Side-chain substitutions in a helical minibinder against a bacterial toxin

The starting design is an 82-residue minibinder with three helices. It lays its second helix across strands and a helix of the target, a toxin from an unclassified Candidatus Gracilibacteria, possibly just one domain of it. All the structures and binding outcomes here come from a model, and none has been measured.

Target sequence: MYIHYNIQKYTMLIEWDEEKNEKLKIERGFSFEQVRDKIINDDIIAIIPNDNYENQEKYILLIDDYPVVCPFVKTDKGVFLKTIFPDRRLKKFIKDI

Starting binder sequence: RSLERALLLIMARRMRREIRRIAEEYLREVKRERRRRGRGSDDEIEYIRFALSYFLRQVAKAKSVEEIERLFRRFVRLLERQ

Folding the sequences together gives this model.
Amino acid sequence: MYIHYNIQKYTMLIEWDEEKNEKLKIERGFSFEQVRDKIINDDIIAIIPNDNYENQEKYILLIDDYPVVCPFVKTDKGVFLKTIFPDRRLKKFIKDI
Amino acid sequence: RSLERALLLIMARRMRREIRRIAEEYLREVKRERRRRGRGSDDEIEYIRFALSYFLRQVAKAKSVEEIERLFRRFVRLLERQ
Repeated sequence: MYIHYNIQKYTMLIEWDEEKNEKLKIERGFSFEQVRDKIINDDIIAIIPNDNYENQEKYILLIDDYPVVCPFVKTDKGVFLKTIFPDRRLKKFIKDI
Repeated sequence: RSLERALLLIMARRMRREIRRIAEEYLREVKRERRRRGRGSDDEIEYIRFALSYFLRQVAKAKSVEEIERLFRRFVRLLERQ
């Protein structure tokens, strides 16, 4: 008996606004595809709450060794990524770990 | 082997609980001082949140009790620098 079932259990839907993604690529050199790849490969440093928005959390990760924050909201099937920006406070934490 | 895995799972669960307790205690103390002194403590709050999430993830991935103990000592040391 063949079971393809376990692959589906680990797949989540990672969504974003493509117009925002295009602006991030041009203006900051980041993309949501880079964040997606880090999520899929379990290469996220931390996930923290966003104090200003209770339904929103933040991925903490490195893109090409550059520390960034990616706020997101949970959806029925996964996450919706909002934006990507560098955060100076992360440099101290990354150095210390 | 089965005993070693059971011990690992027990230690990981206990350690995650202890890490959370310590982080929450530190957050309460920093937030209390924030009310006295103002905005300067926001970076400390974020640092503790980074540390909590990071070390809970590392303990969940740990392959040995020795690794869990090293992670706990590292976590405590990072918070004491605050």

On the binder's second helix, Y47, F50, S53 and Y54 cover a largely hydrophobic patch that includes the target's I45, A46, I48, I60 and F93. Around them, the binder's D43, E46, R49, R57 and K61 form salt bridges, and its third helix reaches the target's D96. Each step alters the parent sequence, meaning the best design so far, and is compared with it.

We begin with R to Y at position 49, where the arginine forms a salt bridge with the target's D51. The substitution is predicted to diminish binding. The variant has no reliable placement on the target, so its contacts cannot be read. Losing the charge pair may matter in this background.

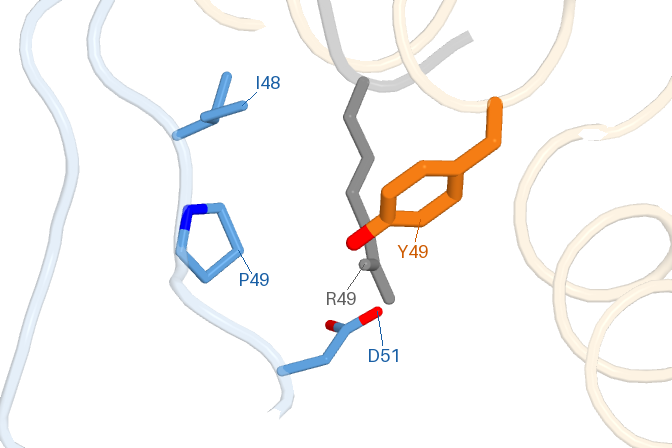
R to Y at 49, overlaid on the parent's pose near target I48, P49 and D51, with the old side chain gray, the new one orange and the target's residues blue. Here and below, any dashes link polar atoms that lie close in one sampled model; some don't hold up in repeat predictions, and the text doesn't count them.

The next step combines E to A at position 46, F to M at position 50 and L to D at position 78. E46 pairs with the target's K58 and lies against its R89, F50 packs on target I48, I60, R89, L90 and F93, and L78 rests on target D96. The calculation disfavors the combination and finds no dependable pose. A lost salt bridge, a lost aromatic ring and an acid placed beside another acid could each contribute.

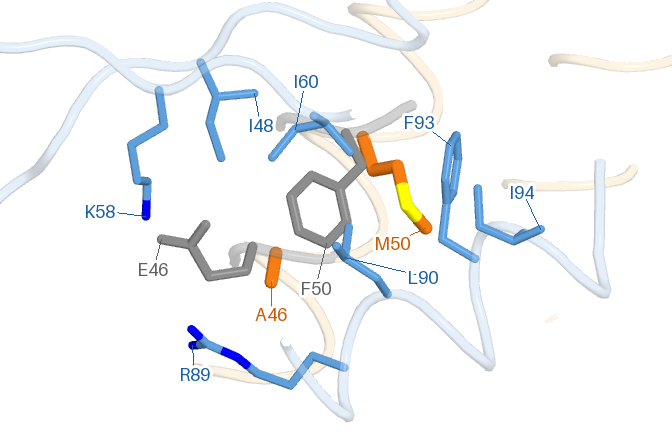
F to M at 50 and E to A at 46, overlaid on the parent's pose near target I48, K58, I60, R89 and F93.

Now take L to F at position 78, changing only the leucine that rests on the target's D96. The modelled interface deteriorates, and the binder's placement becomes uncertain. A rigid ring may fit this edge less easily than leucine does.

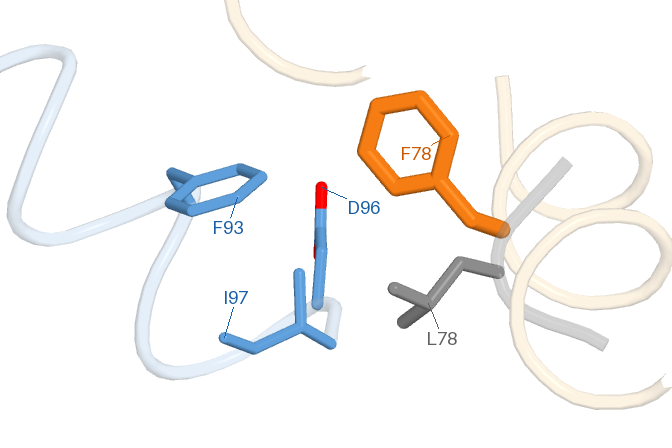
L to F at 78, with target F93, D96 and I97.

R to K at position 57 replaces an arginine that pairs with the target's D42 and hydrogen bonds to the backbone of its I44. This is predicted to diminish binding, and no trustworthy pose emerges. Lysine keeps the charge but lacks the broad guanidinium group, which probably lets arginine serve both partners at once.

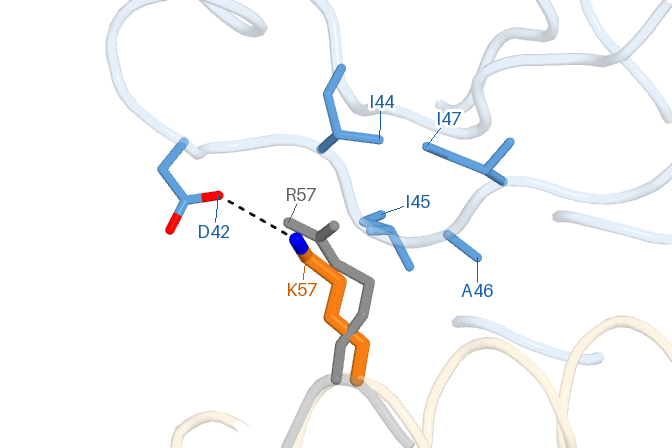
R to K at 57, with target D42 and I44 through I47.

One helical turn along, K to P at position 61 replaces the other salt-bridge partner of the target's D42. The substitution is disfavored by the calculation, which cannot settle on a binding mode. Proline has neither a charge nor a backbone amide hydrogen, so it may disturb both the pairing and the helix.

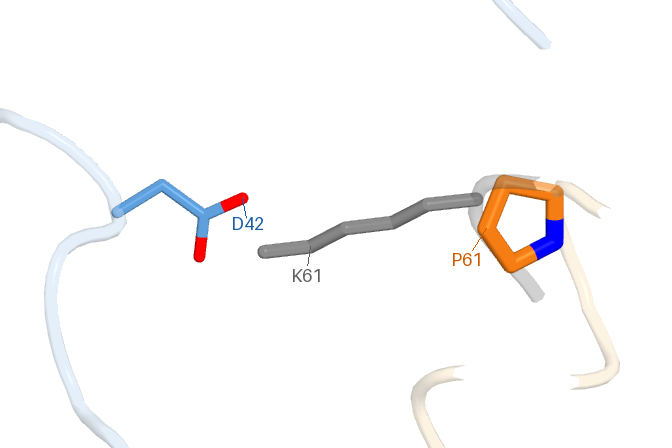
K to P at 61, with target D42.

Next come E to D at position 46, F to N at position 50 and A to L at position 51. E46 bridges to the target's K58, F50 sits in the hydrophobic patch, and A51 only grazes target F93. Together they make the modelled interface deteriorate, leaving no clear pose. A shorter acid might fall short of its partner, and asparagine is a poor match for a nonpolar surface, but the effects cannot be separated.

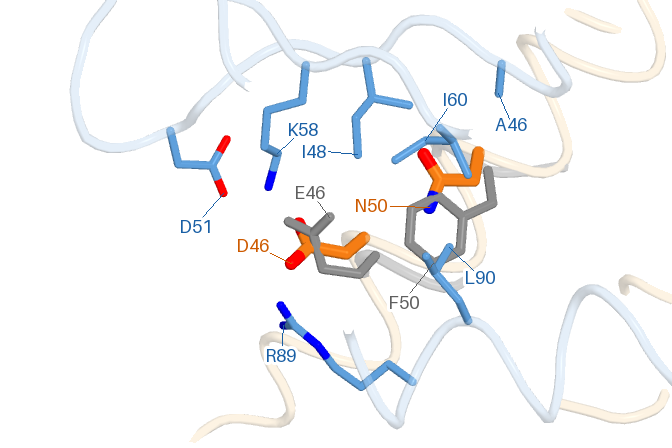
F to N at 50 and E to D at 46, overlaid on the parent's pose near target I48, K58, I60 and R89.

With Y to L at position 54, we change a tyrosine that packs against the target's I45, F93 and I97. Predicted binding diminishes, and the model is unsure where the binder sits. Leucine is hydrophobic too, so the ring's reach and flat shape may be what count.

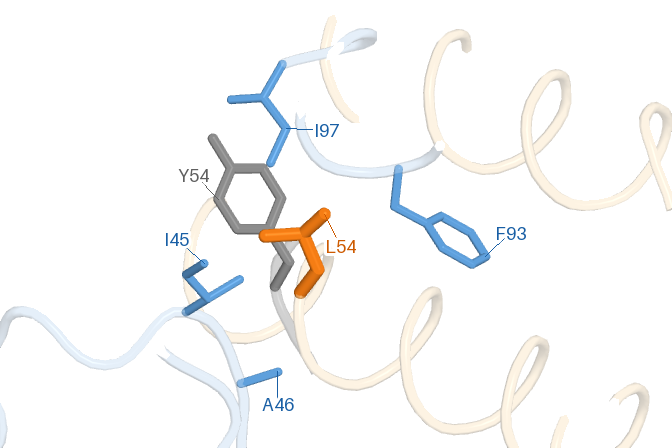
Y to L at 54, with target I45, A46, F93 and I97.

F to E at position 50 acts alone on the phenylalanine lying among the target's I48, I60, L90 and F93. The calculation disfavors it and offers no convincing pose. A carboxylate would have to shed water to enter this patch, a cost that the target's nearby R89 seemingly cannot repay.

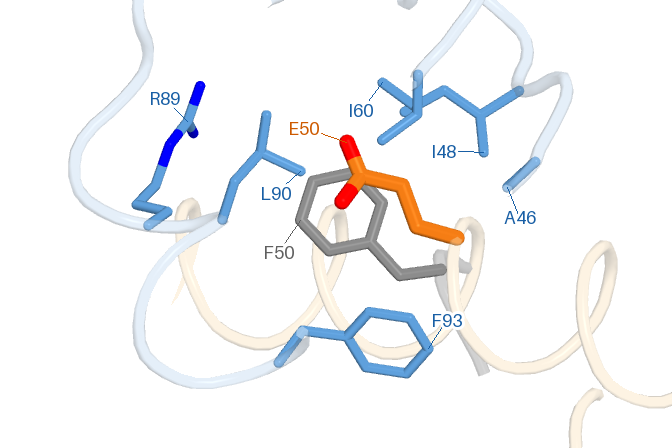
F to E at 50, overlaid on the parent's pose near target I48, I60, R89, L90 and F93.

Y to S at position 54 returns to the ring that covers the target's I45, F93 and I97. The modelled interface deteriorates, again without a dependable placement. Serine keeps a hydroxyl but little bulk, which, like the leucine result, suggests that the ring does the work.

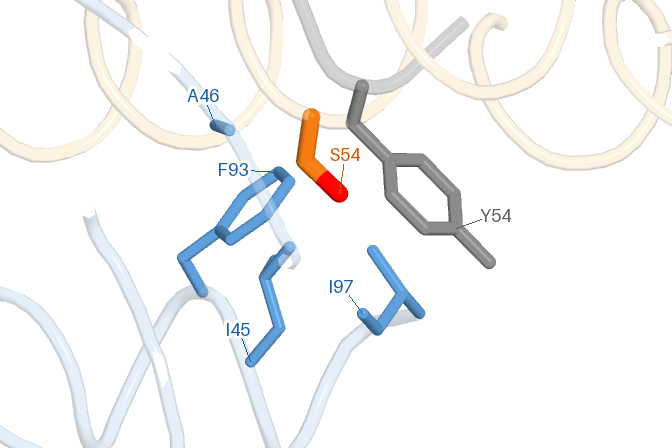
Y to S at 54, overlaid on the parent's pose near target I45, A46, F93 and I97.

Consider D to R at position 42 of the binder, where the aspartate has no lasting contact with the target. This is predicted to boost binding greatly, and the variant becomes the parent sequence. The arginine only brushes the target's N52, but its neighbours rearrange. Binder E46 gains a salt bridge to target R89, binder R49 packs on target I48, and binder Y47 leaves target K92. The binder's F50 moves off target I48 and L90 and onto I45. The charge reversal may relieve repulsion near the target's D51 and let the helix seat differently, since the new direct contact alone explains little.

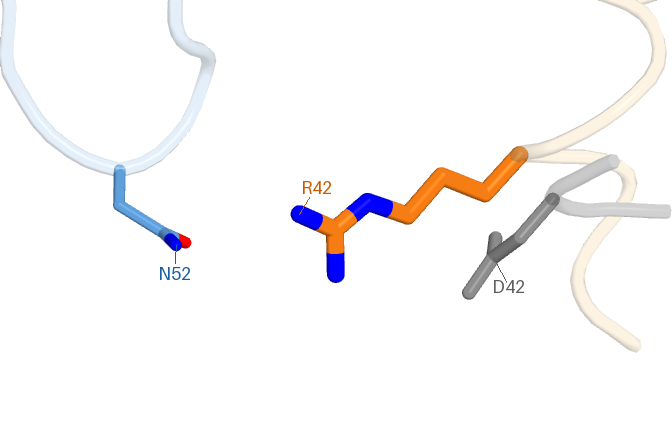
D to R at binder position 42, with target N52.

On this parent we make F to W at position 50, R to Y at position 57 and K to N at position 61. F50 now nestles among the target's I45, A46, I60, F93, I94 and I97, while R57 and K61 both pair with target D42. The modelled interface deteriorates sharply. The pose shifts, with the tryptophan lying on target D87, R89, L90 and F93, the tyrosine just skimming target I47, and the asparagine holding no steady contact. Binder E46 also loses its salt bridges. An oversized ring and the loss of the charges facing target D42 may share the blame.

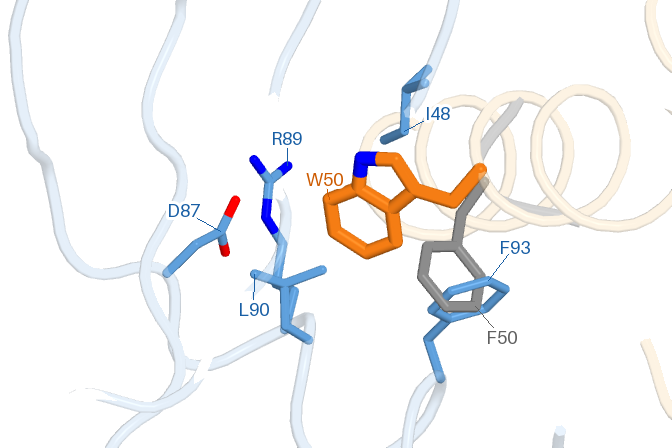
F to W at 50, with the old binder overlaid on the new pose near target I48, D87, R89, L90 and F93.

We revisit R to Y at position 49, whose arginine now packs on the target's I48 and P49 as well as pairing with its D51. Predicted binding is essentially unchanged, so the parent sequence stays. Tyrosine keeps the packing and gives up the salt bridge. That pairing seems more dispensable than in the starting design, perhaps because binder R42 now supplies positive charge nearby.

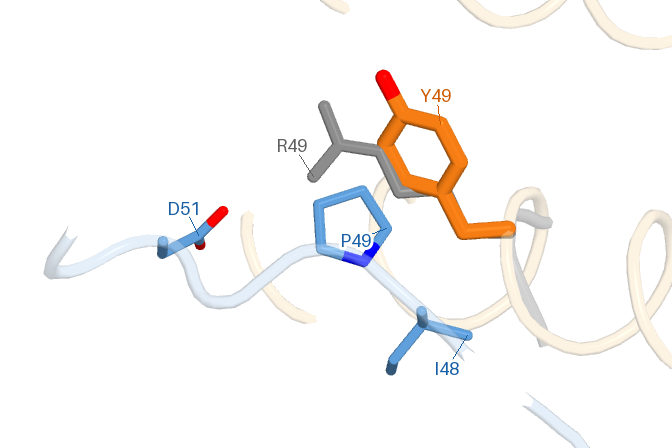
R to Y at 49, with target I48, P49 and D51.

On the third helix, R to K at position 74 replaces an arginine that in this parent hydrogen bonds to the backbone of the target's I97. The calculation disfavors it. Lysine retains that bond and even packs on the same isoleucine, so the contacts do not explain the result.

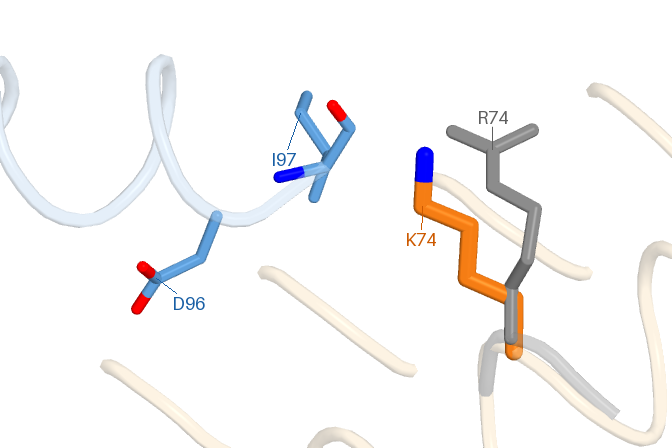
R to K at 74, with target D96 and I97.

The following step joins D to E at position 43, Y to R at position 54 and L to A at position 78. D43 pairs with the target's R89, Y54 packs on its I97, and L78 touches its D96 and I97. The set is predicted to diminish binding severely, and no reliable pose remains. Thinner hydrophobic cover over target I97 is a plausible cause, although the longer acid may also contribute.

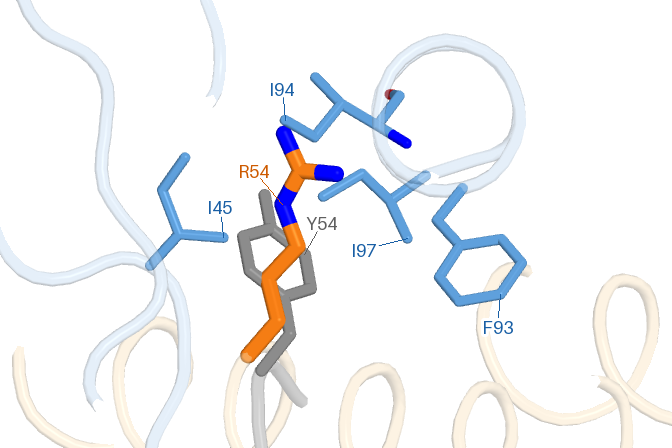
Y to R at 54, overlaid on the parent's pose near target I45, F93, I94 and I97.

M to R at position 15 changes a first-helix residue that makes no steady contact with the target. The modelled interface deteriorates greatly. Arginine makes none either, yet binder R49 loses its packing on target P49, binder R57 its packing on target I44, and binder R74 its bond to target I97. The effect is presumably indirect, perhaps through the arrangement of the binder's helices.

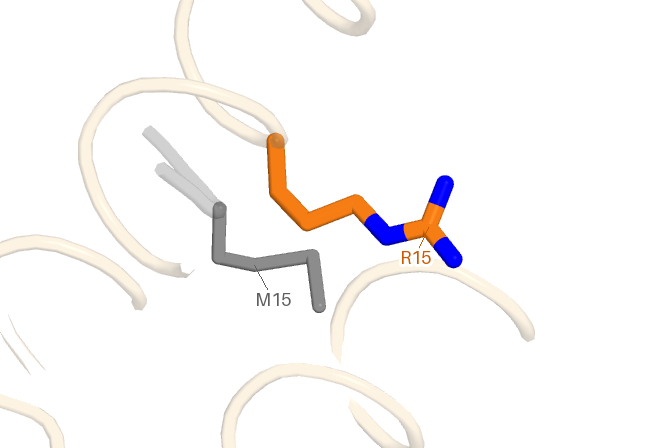
M to R at 15, with no target residue close enough to be drawn.

Now try R to H at position 49, again replacing the arginine that lies on the target's I48 and P49 and pairs with its D51. The calculation favors this substitution, and it joins R42 in the parent sequence. Histidine keeps the packing without the salt bridge, while binder K61 loses a hydrogen bond to the backbone of target D42. A compact ring may fit here better than arginine or tyrosine, though the contacts do not show why.

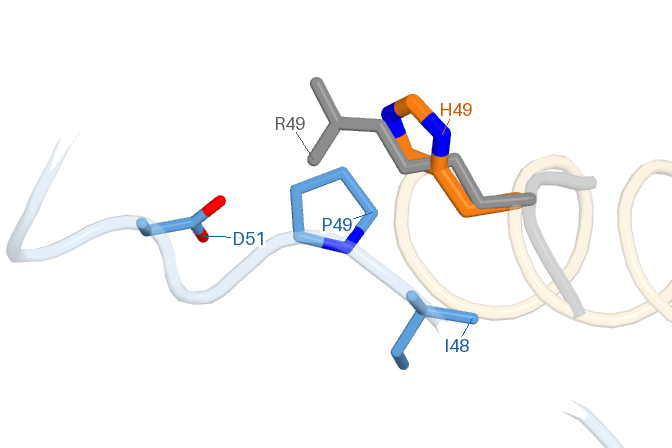
R to H at 49, with target I48, P49 and D51.

F to S at position 50 replaces the ring held among the target's I45, A46, I60, F93, I94 and I97. Predicted binding diminishes steeply, and the binder has no well-defined pose. Serine probably leaves the hydrophobic pocket unfilled.

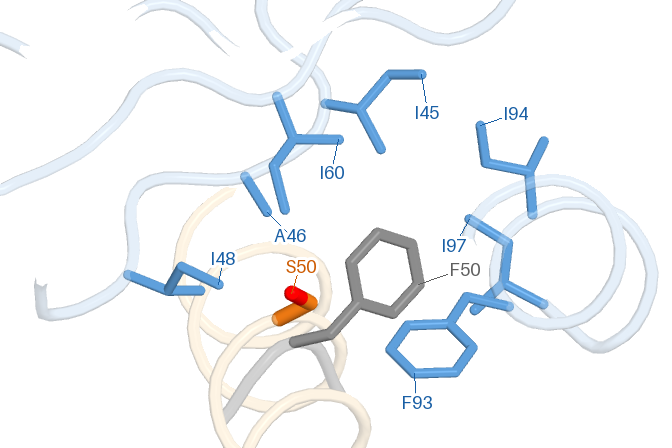
F to S at 50, overlaid on the parent's pose near target I45, A46, I60, F93, I94 and I97.

Take together M to R at position 15, A to L at position 51 and L to Q at position 56, none of which steadily touches the target in the parent. The modelled interface improves, and all three are carried forward. L51 grazes the target's I97, while R15 and Q56 make no lasting contact. Binder K61 regains its backbone hydrogen bond, but binder Y47 and L78 lose packing on target D96 and I97, respectively. These contacts hardly explain the gain, and no single substitution can be credited. R15 was strongly disfavored alone in an earlier parent, so its effect may depend on its surroundings.

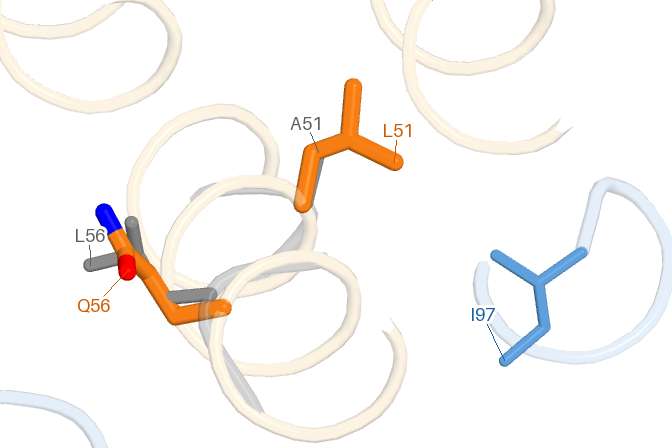
A to L at 51 and L to Q at 56, with target I97.

This variant is the best design of the series, carrying R15, R42, H49, L51 and Q56. It is predicted to boost binding greatly over the start, and its interface is modelled with confidence. Here binder R42 forms a salt bridge with target D51, and binder R81 forms one with target D96.

Final binder sequence: RSLERALLLIMARRRRREIRRIAEEYLREVKRERRRRGRGSRDEIEYIHFLLSYFQRQVAKAKSVEEIERLFRRFVRLLERQ

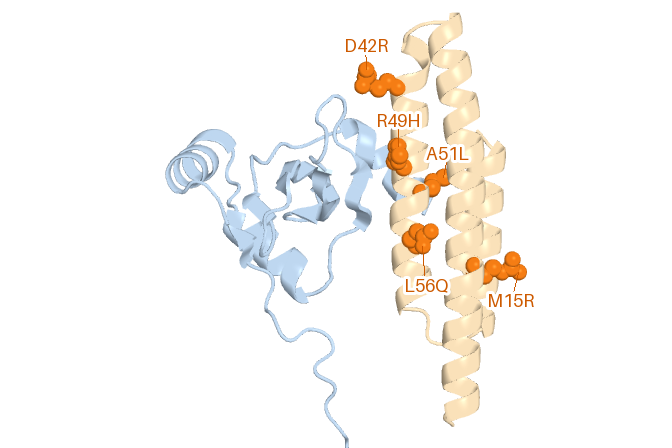
The whole final complex, with the target pale blue, the binder pale orange and the side chains that differ from the start as orange spheres.

For this target, the predictions favor a helix with an aromatic center and complementary charges around it. Binder position 50 is best served by phenylalanine, in the pocket around the target's I45, I60 and F93, and position 54 by tyrosine against target I97. Arginine at 57 and lysine at 61 suit the target's D42. The acids at binder positions 43 and 46 face target R89 and K58, though neither was varied alone. Near the target's D51, the calculation prefers arginine to aspartate at 42 and, with that in place, histidine at 49. On the third helix it prefers arginine at 74 and leucine at 78.

The predictions argue against small polar or acidic side chains at 50, removing the ring at 54, proline at 61, and treating lysine as equivalent to arginine at 57 or 74. They also favor judging each substitution in its own background, even at positions that never touch the target.